# Side-chain replacements in a nanobody against a CFA20 domain

The target is a CFA20 domain-containing protein from Entelegynae, possibly just one domain of it: MSSLFRNQLQTGCITILCGSGLNPLDPWKVHCRGCVRRLIDEDVETLVYELTAAQFCTTYISLPRSPKSVIGIRLPFMTMVVKNMKMPFCFEFQILDDRGARRRFRASNCHSRTTVSPLLCHMPLALDEGWNKVQIDLASSQQERVRISVRVHPAKVFANCRMRRIFFSDRWYKEDELPNSYRLKKPTRKTRSRLAEDY

The starting binder is a nanobody (VHH): EVQLVESGGGLVQAGESLRLSCAASGSIADADVVGWYRQPPGKQREGVAAIAKVGFLKYAESVKGRFAISKANAKNTVYLQMNSLRPEDTAVYYCKVARDYDRYWGQGTQVTVSS

Folding the sequences together gives this model.
């Protein structure tokens, strides 16, 4: 099983999607039954990806492209810079914990509370109007029973959204600690989530 | 940090063409987006055309097919070619550079299109 980030130092920030990159979707698989477009967003005035569909499940991008590969990032924090399109939006990922168990998570703005089943943990996303930083703490503390070593196998971004950047980090960074290309000029609401402890 | 100076405005008759230029005091090659805005008399400023770092273009619906934005990175200059001008294109035209979270504006150049 190959790993996209096997040889990359697991410190600082690792970006898996950037709308202004050279060929940002090259490592991604695109399922485009709706629309996946690259465009200039009028609010942040930079290149972003827009995913739209009447039924969100029909349009998505997934990483890695190959089902025989894994992402292999071990950083404990994930940040998505995403625009609320006032429509259903969903994001999914899997993590491999330190005991080798796979745990699948779905975050969406269509759900008002966390639900947990053996196959999936569904977490609500509270998105404000406009652009948001969605921050997810993947790490477990030394006192927690479940330890998470983030080896994100597939990540799927569904419609409906505009996505500027998805990255992982070794800690939370203050806005002035990030490179300028990671920052947004418009006010951005931060939403932090923890993984459900009983999953 | 970046100064922008527009030129090329003036009075023209409907159907004629103008070419606006915007000279930047520094590099615009690394700008995320460079574009043109306009403020018609008594109205709010509106976007006209933009070009992103990798050459991606955006136009207001009202100017598609008539206006063309371009940039010359070696000259730090942005252009707006305006063809088939209409009286409703009358406005002060502004150049704007967006770089990361910084925004730079020019002082504007007047375009007046008479019928």
């Amino acid at each position: 099983m190959s790993s996209l980030f096997r040889n990359q130092l697991q410190t600082g920030c690792i970006t898996i999607l950037c709308g202004s990159g050279l060929n940002p979707l090259d490592p991604w698989k695109v399922h485009c039954r709706g629309c996946v477009r690259r465009l200039i967003d009028e609010d942040v005035e930079t290149l972003v990806y827009e995913l739209t569909a009447a039924q969100f499940c029909t349009t998505y991008i997934s990483l890695p492209r190959s089902p025989k590969s894994v992402i292999g990032i071990r950083l404990p924090f994930m940040t998505m810079v995403v625009k609320n399109m006032k429509m259903p939006f969903c994001f999914e990922f899997q993590i491999l914990d330190d005991r080798g168990a796979r745990r699948r998570f779905r975050a969406s703005n269509c759900h008002s509370r966390t639900t947990v089943s053996p196959l999936l943990c569904h977490m609500p996303l509270a998105l404000d109007e406009g652009w948001n930083k969605v921050q997810i703490d993947l790490a477990s503390s030394q006192q927690e029973r479940v330890r998470i070593s983030v080896r994100v196998h597939p990540a799927k971004v569904f419609a409906n959204c505009r996505m500027r950047r998805i990255f992982f980090s070794d800690r939370w960074y203050k806005e002035d600690e990030l490179p300028n290309s990671y920052r947004l000029k418009k006010p951005t609401r931060k939403t932090r989530s923890r993984l459900a402890e009983d999953y | 940090e970046v100064q922008l100076v527009e030129s090329g405005g003036g009075l023209v008759q409907a159907g004629e063409s103008l070419r606006l230029s915007c000279a930047a005091s520094g590099s615009i090659a690394d700008a995320d987006v460079v574009g043109w805005y306009r403020q018609p008399p008594g109205k709010q400023r509106e976007g006209v055309a933009a070009i992103a770092k990798v050459g991606f273009l955006k136009y207001a619906e009202s100017v598609k097919g008539r206006f063309a934005i371009s940039k010359a990175n070696a000259k730090n200059t942005v252009y707006l070619q305006m063809n088939s001008l209409r009286p409703e294109d009358t406005a002060v035209y502004y150049c704007k550079v967006a770089r990361d979270y910084d925004r730079y504006w020019g002082q504007g150049t007047q375009v007046t299109v008479s019928s």

The site includes the target's strand segments Arg38–Ile40 and Glu45–Leu47, the loop between them, helical Asn180 and the loop around Lys185. The binder's CDR1 and CDR2 face the strands, while CDR3 reaches Glu45 and the Asn180–Lys185 stretch. Numbering is sequential along each chain and follows no antibody scheme.

All structures and outcomes here are computed predictions, with nothing measured.

## Design 1: D102L

The binder's Asp102, in CDR3, has no lasting contact with the target. With D102L, predicted affinity holds steady. Leucine finds no partner either, and neighbouring Tyr101 loses touch with the target's Lys185. The starting design remains the running best.

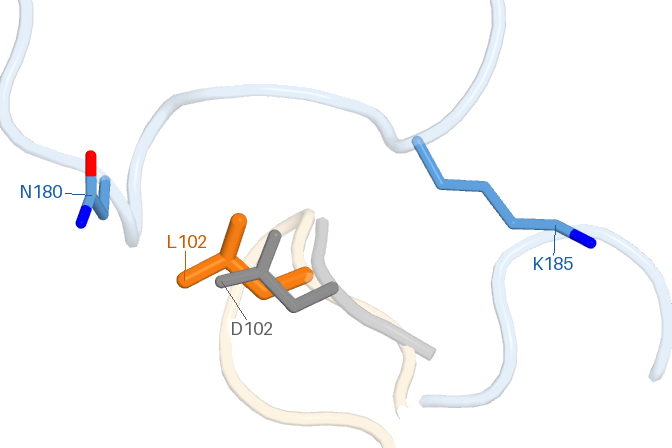
D102L near target Asn180 and Lys185, with the old side chain gray, the new one orange and target residues blue. Throughout, dashed lines are the polar contacts of just the one model drawn; a bond that most other predictions lack is treated as absent in the text.

## Design 2: K96R

The binder's Lys96, in CDR3, forms a salt bridge with the target's Glu45. Checked in silico, K96R looks like a large upgrade and becomes the running best.

Arginine keeps the bridge. Binder Val54 now meets target Leu22 and binder Ala98 meets Glu45, while framework Tyr37 loses its hydrogen bond to Glu45. The broader guanidinium group may let the loops settle differently.

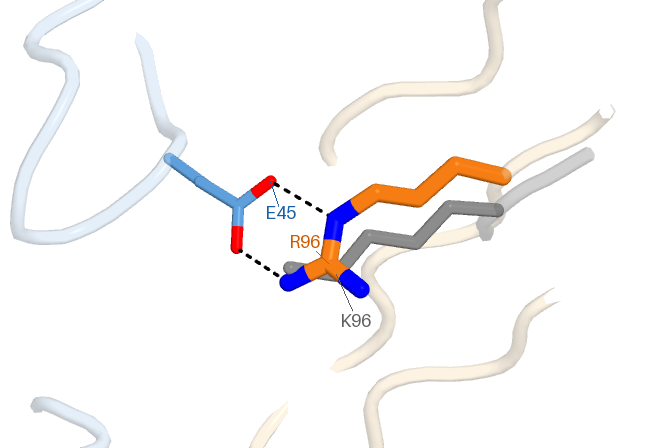
K96R beside target Glu45.

## Design 3: D32F

The binder's Asp32, in CDR1, rests against the target's Thr46. With D32F, binding would probably be severely compromised. No reliable pose emerges, so the cause is uncertain, though an aromatic ring may be too bulky here.

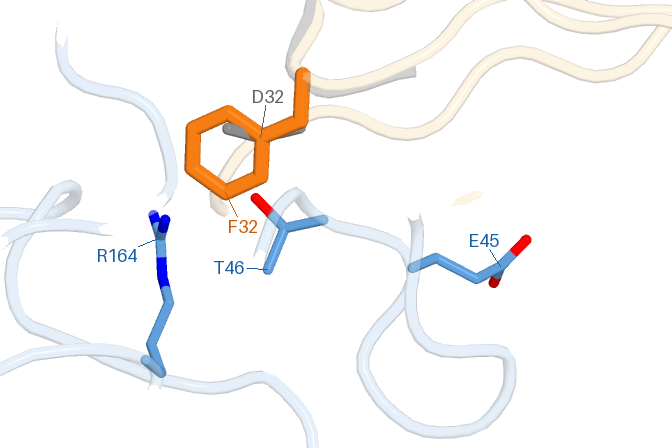
D32F laid onto the earlier pose, near target Glu45, Thr46 and Arg164.

## Design 4: D100G and Y101H

In CDR3, Asp100 touches the target's Asn180, and Tyr101 lies against its Arg183 and Lys185. Should the binder carry D100G and Y101H, its affinity is expected to fall sharply. The complex cannot be modelled with confidence. A looser backbone or a smaller, more polar ring could be responsible, but the effects cannot be separated.

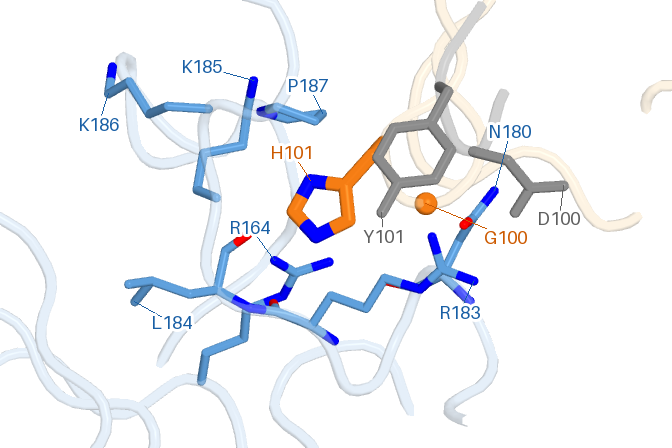
D100G and Y101H near target Asn180 and Arg183 through Pro187.

## Design 5: R103Q

The binder's Arg103, in CDR3, forms a salt bridge with target Glu45, hydrogen-bonds to the Val44 backbone and touches Lys185. In silico, R103Q looks like a major downgrade, with no dependable pose. Glutamine can donate hydrogen bonds, but it is shorter and lacks the charge that presumably anchors this position.

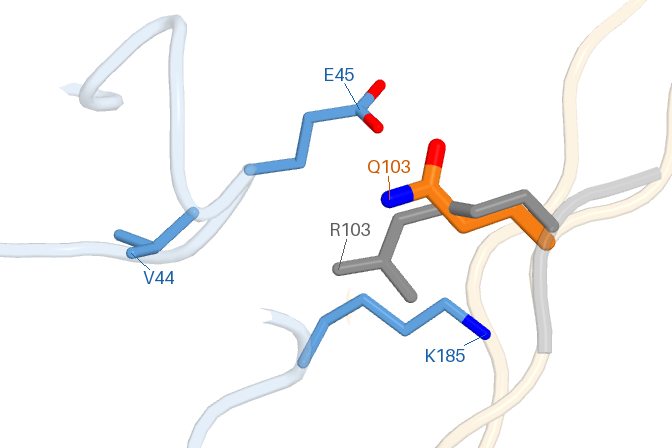
R103Q laid onto the earlier pose, near target Val44, Glu45 and Lys185.

## Design 6: V33I

The binder's Val33, in CDR1, sits against the target's Ile40. If V33I were made, binding would probably be weakened.

Isoleucine keeps Ile40 and also reaches Glu45 and Thr46, and binder Tyr37 regains its hydrogen bond to Glu45. These gains do not explain the decline, although the extra carbon may crowd the charged groups around Glu45.

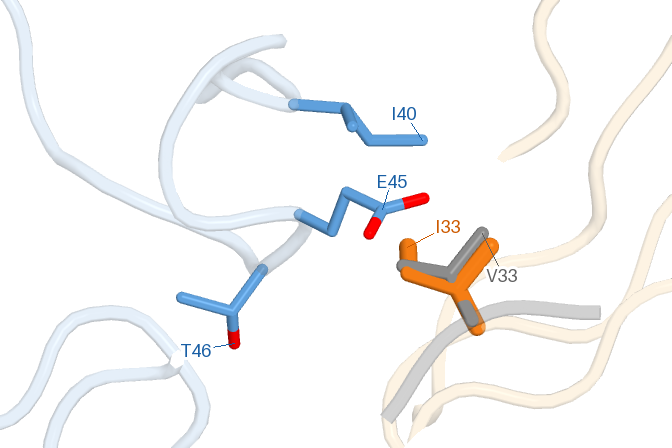
V33I among target Ile40, Glu45 and Thr46.

## Design 7: K53H and R103L

The binder's Lys53, in CDR2, only grazes target Ser20 and Leu47, while Arg103 holds Val44 and Glu45. With K53H and R103L, predicted affinity drops steeply, and no trustworthy pose appears. Leucine can form neither of arginine's polar bonds, which makes it a suspect, but histidine may contribute too.

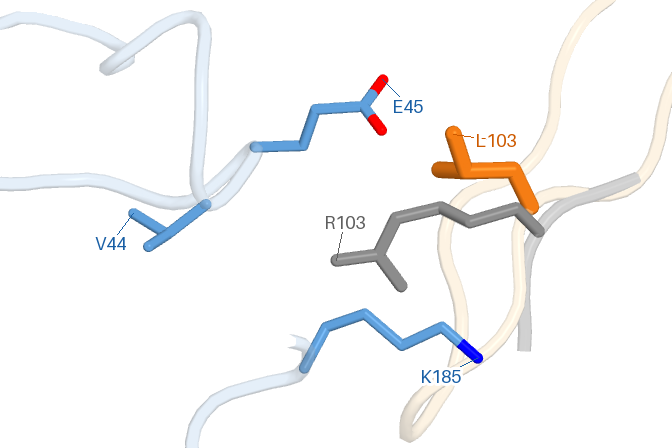
R103L laid onto the earlier pose, near target Val44, Glu45 and Lys185.

## Design 8: R103G

R103G removes the binder side chain that engages target Val44, Glu45 and Lys185. The computed result is a clear downgrade, though milder than with glutamine.

Glycine makes no stable contact, and binder Tyr101 now touches Val44. Losing the salt bridge probably hurts in both cases, but the room glycine leaves may allow partial compensation.

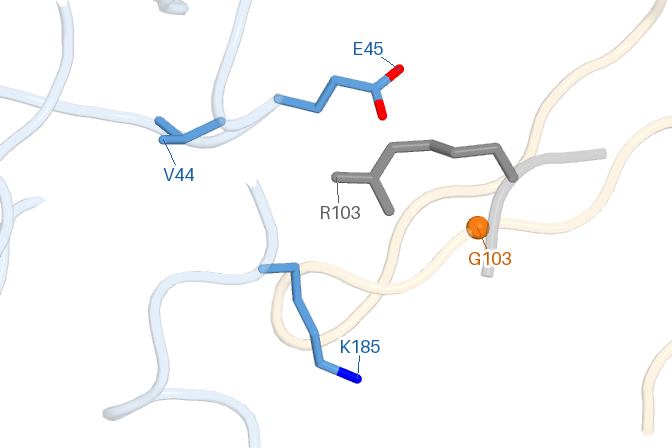
R103G near target Val44, Glu45 and Lys185.

## Design 9: Y101F

The binder's Tyr101 lies against target Arg183 and Lys185. If Y101F were made, binding would probably improve, and this design becomes the running best, with Arg96 retained.

Phenylalanine contacts Asn180 and the whole run from Arg183 to Pro187. Without a hydroxyl to accommodate, the ring may fit more closely against the loop's backbone and the nonpolar portions of its side chains.

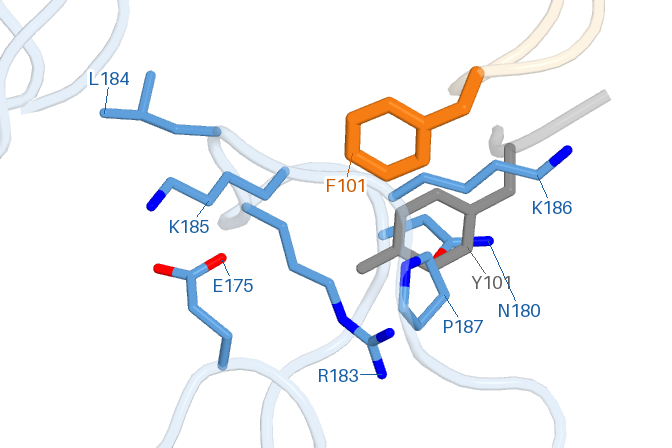
Y101F near target Glu175, Asn180 and Arg183 through Pro187.

## Design 10: K53R and G55D

In CDR2, Lys53 brushes target Ser20 and Leu47, and Gly55 has no regular partner. Should the binder carry K53R and G55D, its affinity is predicted to rise. Both join Arg96 and Phe101 in the running best.

Arg53 lies against Ser20 and Tyr199 and hydrogen-bonds to the latter, while Asp55 stays unengaged. Binder Asp32 leaves Thr46, and binder Asp100 comes near the like-charged target Glu197. Arginine's reach is a plausible explanation, but neither replacement is tested alone.

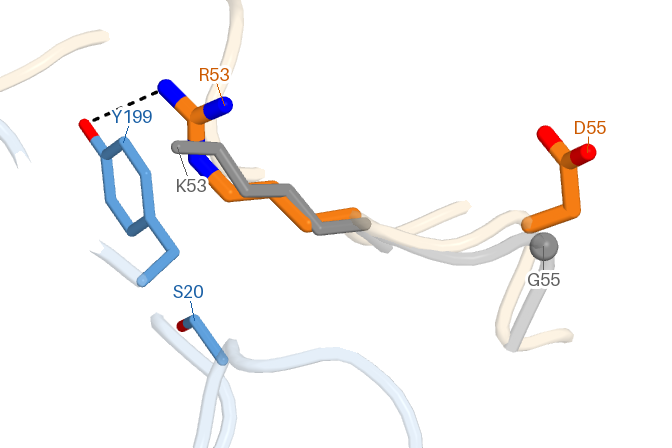
K53R and G55D, with target Ser20 and Tyr199.

## Design 11: R96K

The binder's Arg96 pairs with target Glu45, and R96K restores the original lysine. In silico, this looks like a wash, so Arg96 stays. Lysine makes the same salt bridge. Arginine's earlier advantage apparently depends on context, and the intervening replacements may now steady the pose enough for either cation.

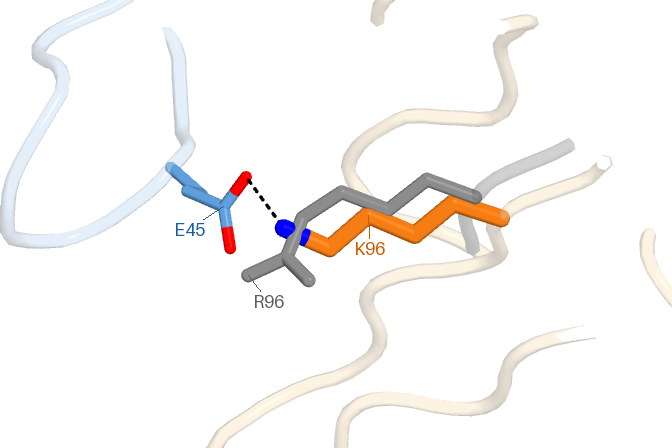
R96K beside target Glu45.

## Design 12: V54N and R103N

The binder's Val54, in CDR2, touches target Leu22, and Arg103 grips Val44 and Glu45. With V54N and R103N, binding would probably be much weaker.

The nanobody adopts a different pose, with Asn54 unengaged and Asn103 against target Thr46. A hydrophobic contact and a salt bridge disappear together, so neither loss can take the blame alone.

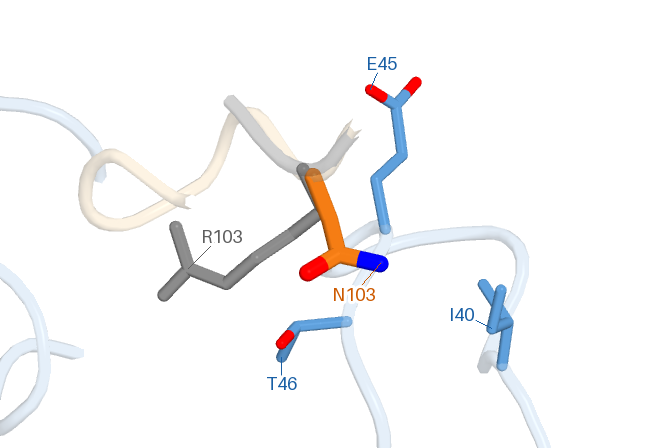
R103N near target Ile40, Glu45 and Thr46, with the old binder laid onto the new pose.

## Design 13: V54L

V54L enlarges the binder side chain that meets target Leu22. Predicted affinity falls a long way.

The pose shifts, and leucine meets target Phe5, Ile16, Pro27 and Leu63. Binder Val33 loses Ile40, and binder Phe56 loses Arg38 and Leu39. Reaching this other hydrophobic patch seems to pull the nanobody off the strand.

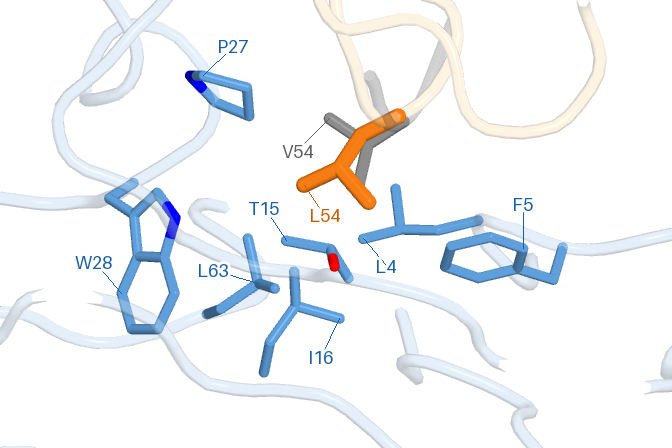
V54L near target Phe5, Ile16, Pro27 and Leu63, with the old binder laid onto the new pose.

## Design 14: A98G

The binder's Ala98, in CDR3, rests against target Glu45. Checked in silico, A98G looks like a large downgrade.

Glycine loses that contact, binder Val33 trades Ile40 for Glu45, and binder Arg53 releases Tyr199. Alanine's methyl group may both fill a gap and restrain CDR3, so its removal is felt across the interface.

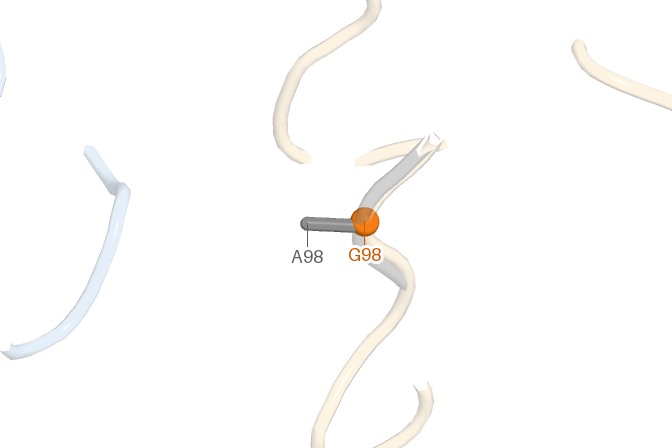
A98G with the old binder laid onto the new pose and no target residue close enough to draw.

## Design 15: F56W

The binder's Phe56, in CDR2, covers target Arg38, Leu39, Ile40 and Leu47. If F56W were made, binding would probably be little changed, so Phe56 stays.

Tryptophan covers the same residues. Binder Asp32 regains Thr46 while binder Lys58 loses Ile40. This surface appears to accept a larger ring without rewarding it.

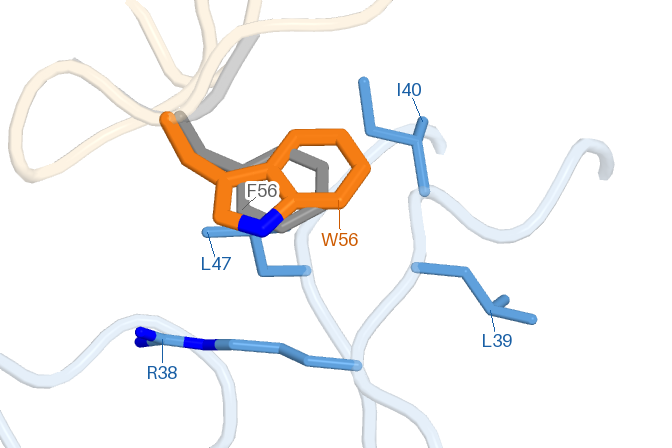
F56W against target Arg38, Leu39, Ile40 and Leu47.

## Design 16: F101Y

The binder's Phe101 contacts target Asn180 and Arg183 through Pro187. Should F101Y restore the hydroxyl, affinity is expected to fall sharply.

Tyrosine keeps those contacts except Leu184. That small difference hardly explains so large a drop, but the direction agrees with Design 9, suggesting that a hydroxyl fits poorly here.

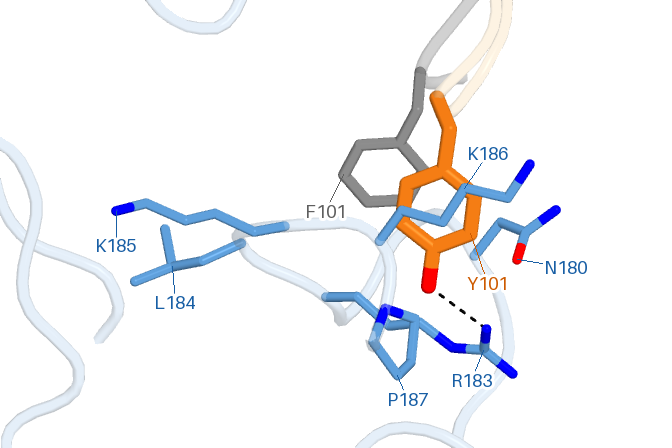
F101Y against target Asn180 and Arg183 through Pro187.

## Design 17: D102L

In the running best, the binder's Asp102 forms a salt bridge with target Lys186. In silico, D102L now looks like a major downgrade.

Leucine has no partner, binder Arg53 loses Tyr199, and binder Asp100 moves away from Glu197, while binder Val33 gains Glu45. The same replacement is neutral in Design 1, probably because the aspartate has no bridge to lose there.

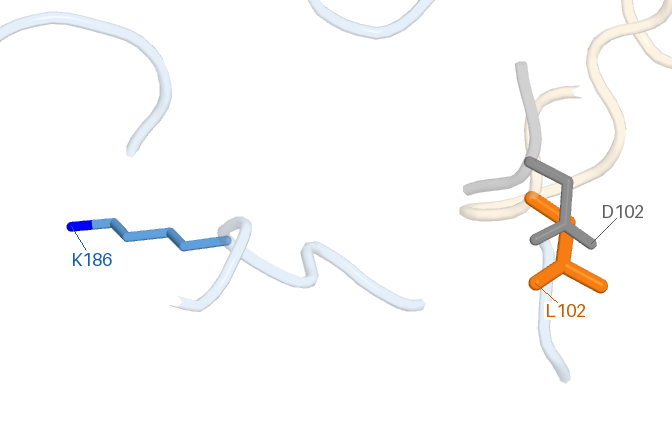
D102L beside target Lys186.

## The resulting nanobody

The overall best is Design 10, carrying K53R, G55D, K96R and Y101F: EVQLVESGGGLVQAGESLRLSCAASGSIADADVVGWYRQPPGKQREGVAAIARVDFLKYAESVKGRFAISKANAKNTVYLQMNSLRPEDTAVYYCRVARDFDRYWGQGTQVTVSS

Its interface is modelled with confidence, and its predicted binding is far better than that of the starting design.

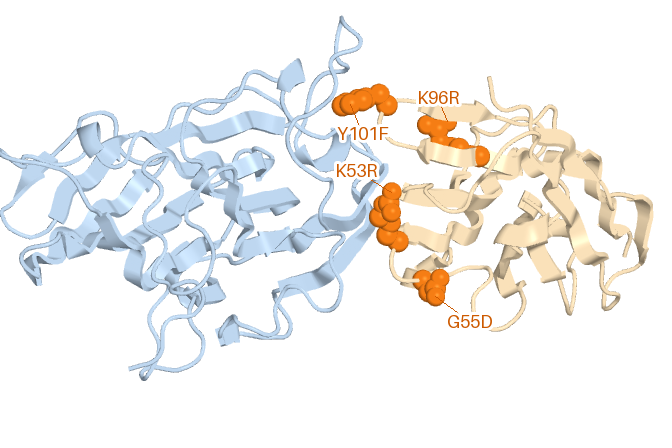
The final complex, with the target pale blue, the binder pale orange and side chains that differ from the start as orange spheres.

## What this target wants

The predictions favor positive charge around the target's Glu45. Binder Arg103 supplies a salt bridge and a hydrogen bond to the Val44 backbone, and every design replacing it fares worse. Position 96 accepts arginine or lysine in the later background, and Ala98 provides a small, close contact.

On the target's Arg38–Ile40 strand and Leu47, they favor an aromatic ring at binder position 56, supported by Val33, Ala52 and Lys58. Val54 suits target Leu22, and Arg53 reaches Ser20 and Tyr199, although its benefit is not separated from that of Asp55. Along the target's Asn180–Pro187 stretch, the preferred binder has Phe101, flanked by Asp100 hydrogen-bonding to Asn180 and Asp102 pairing with Lys186.

The predictions argue against the bulkier side chains tried at binder positions 32, 33 and 54, glycine at 98, a hydroxyl on the ring at 101, and removing the charge at 102 once its salt bridge has formed.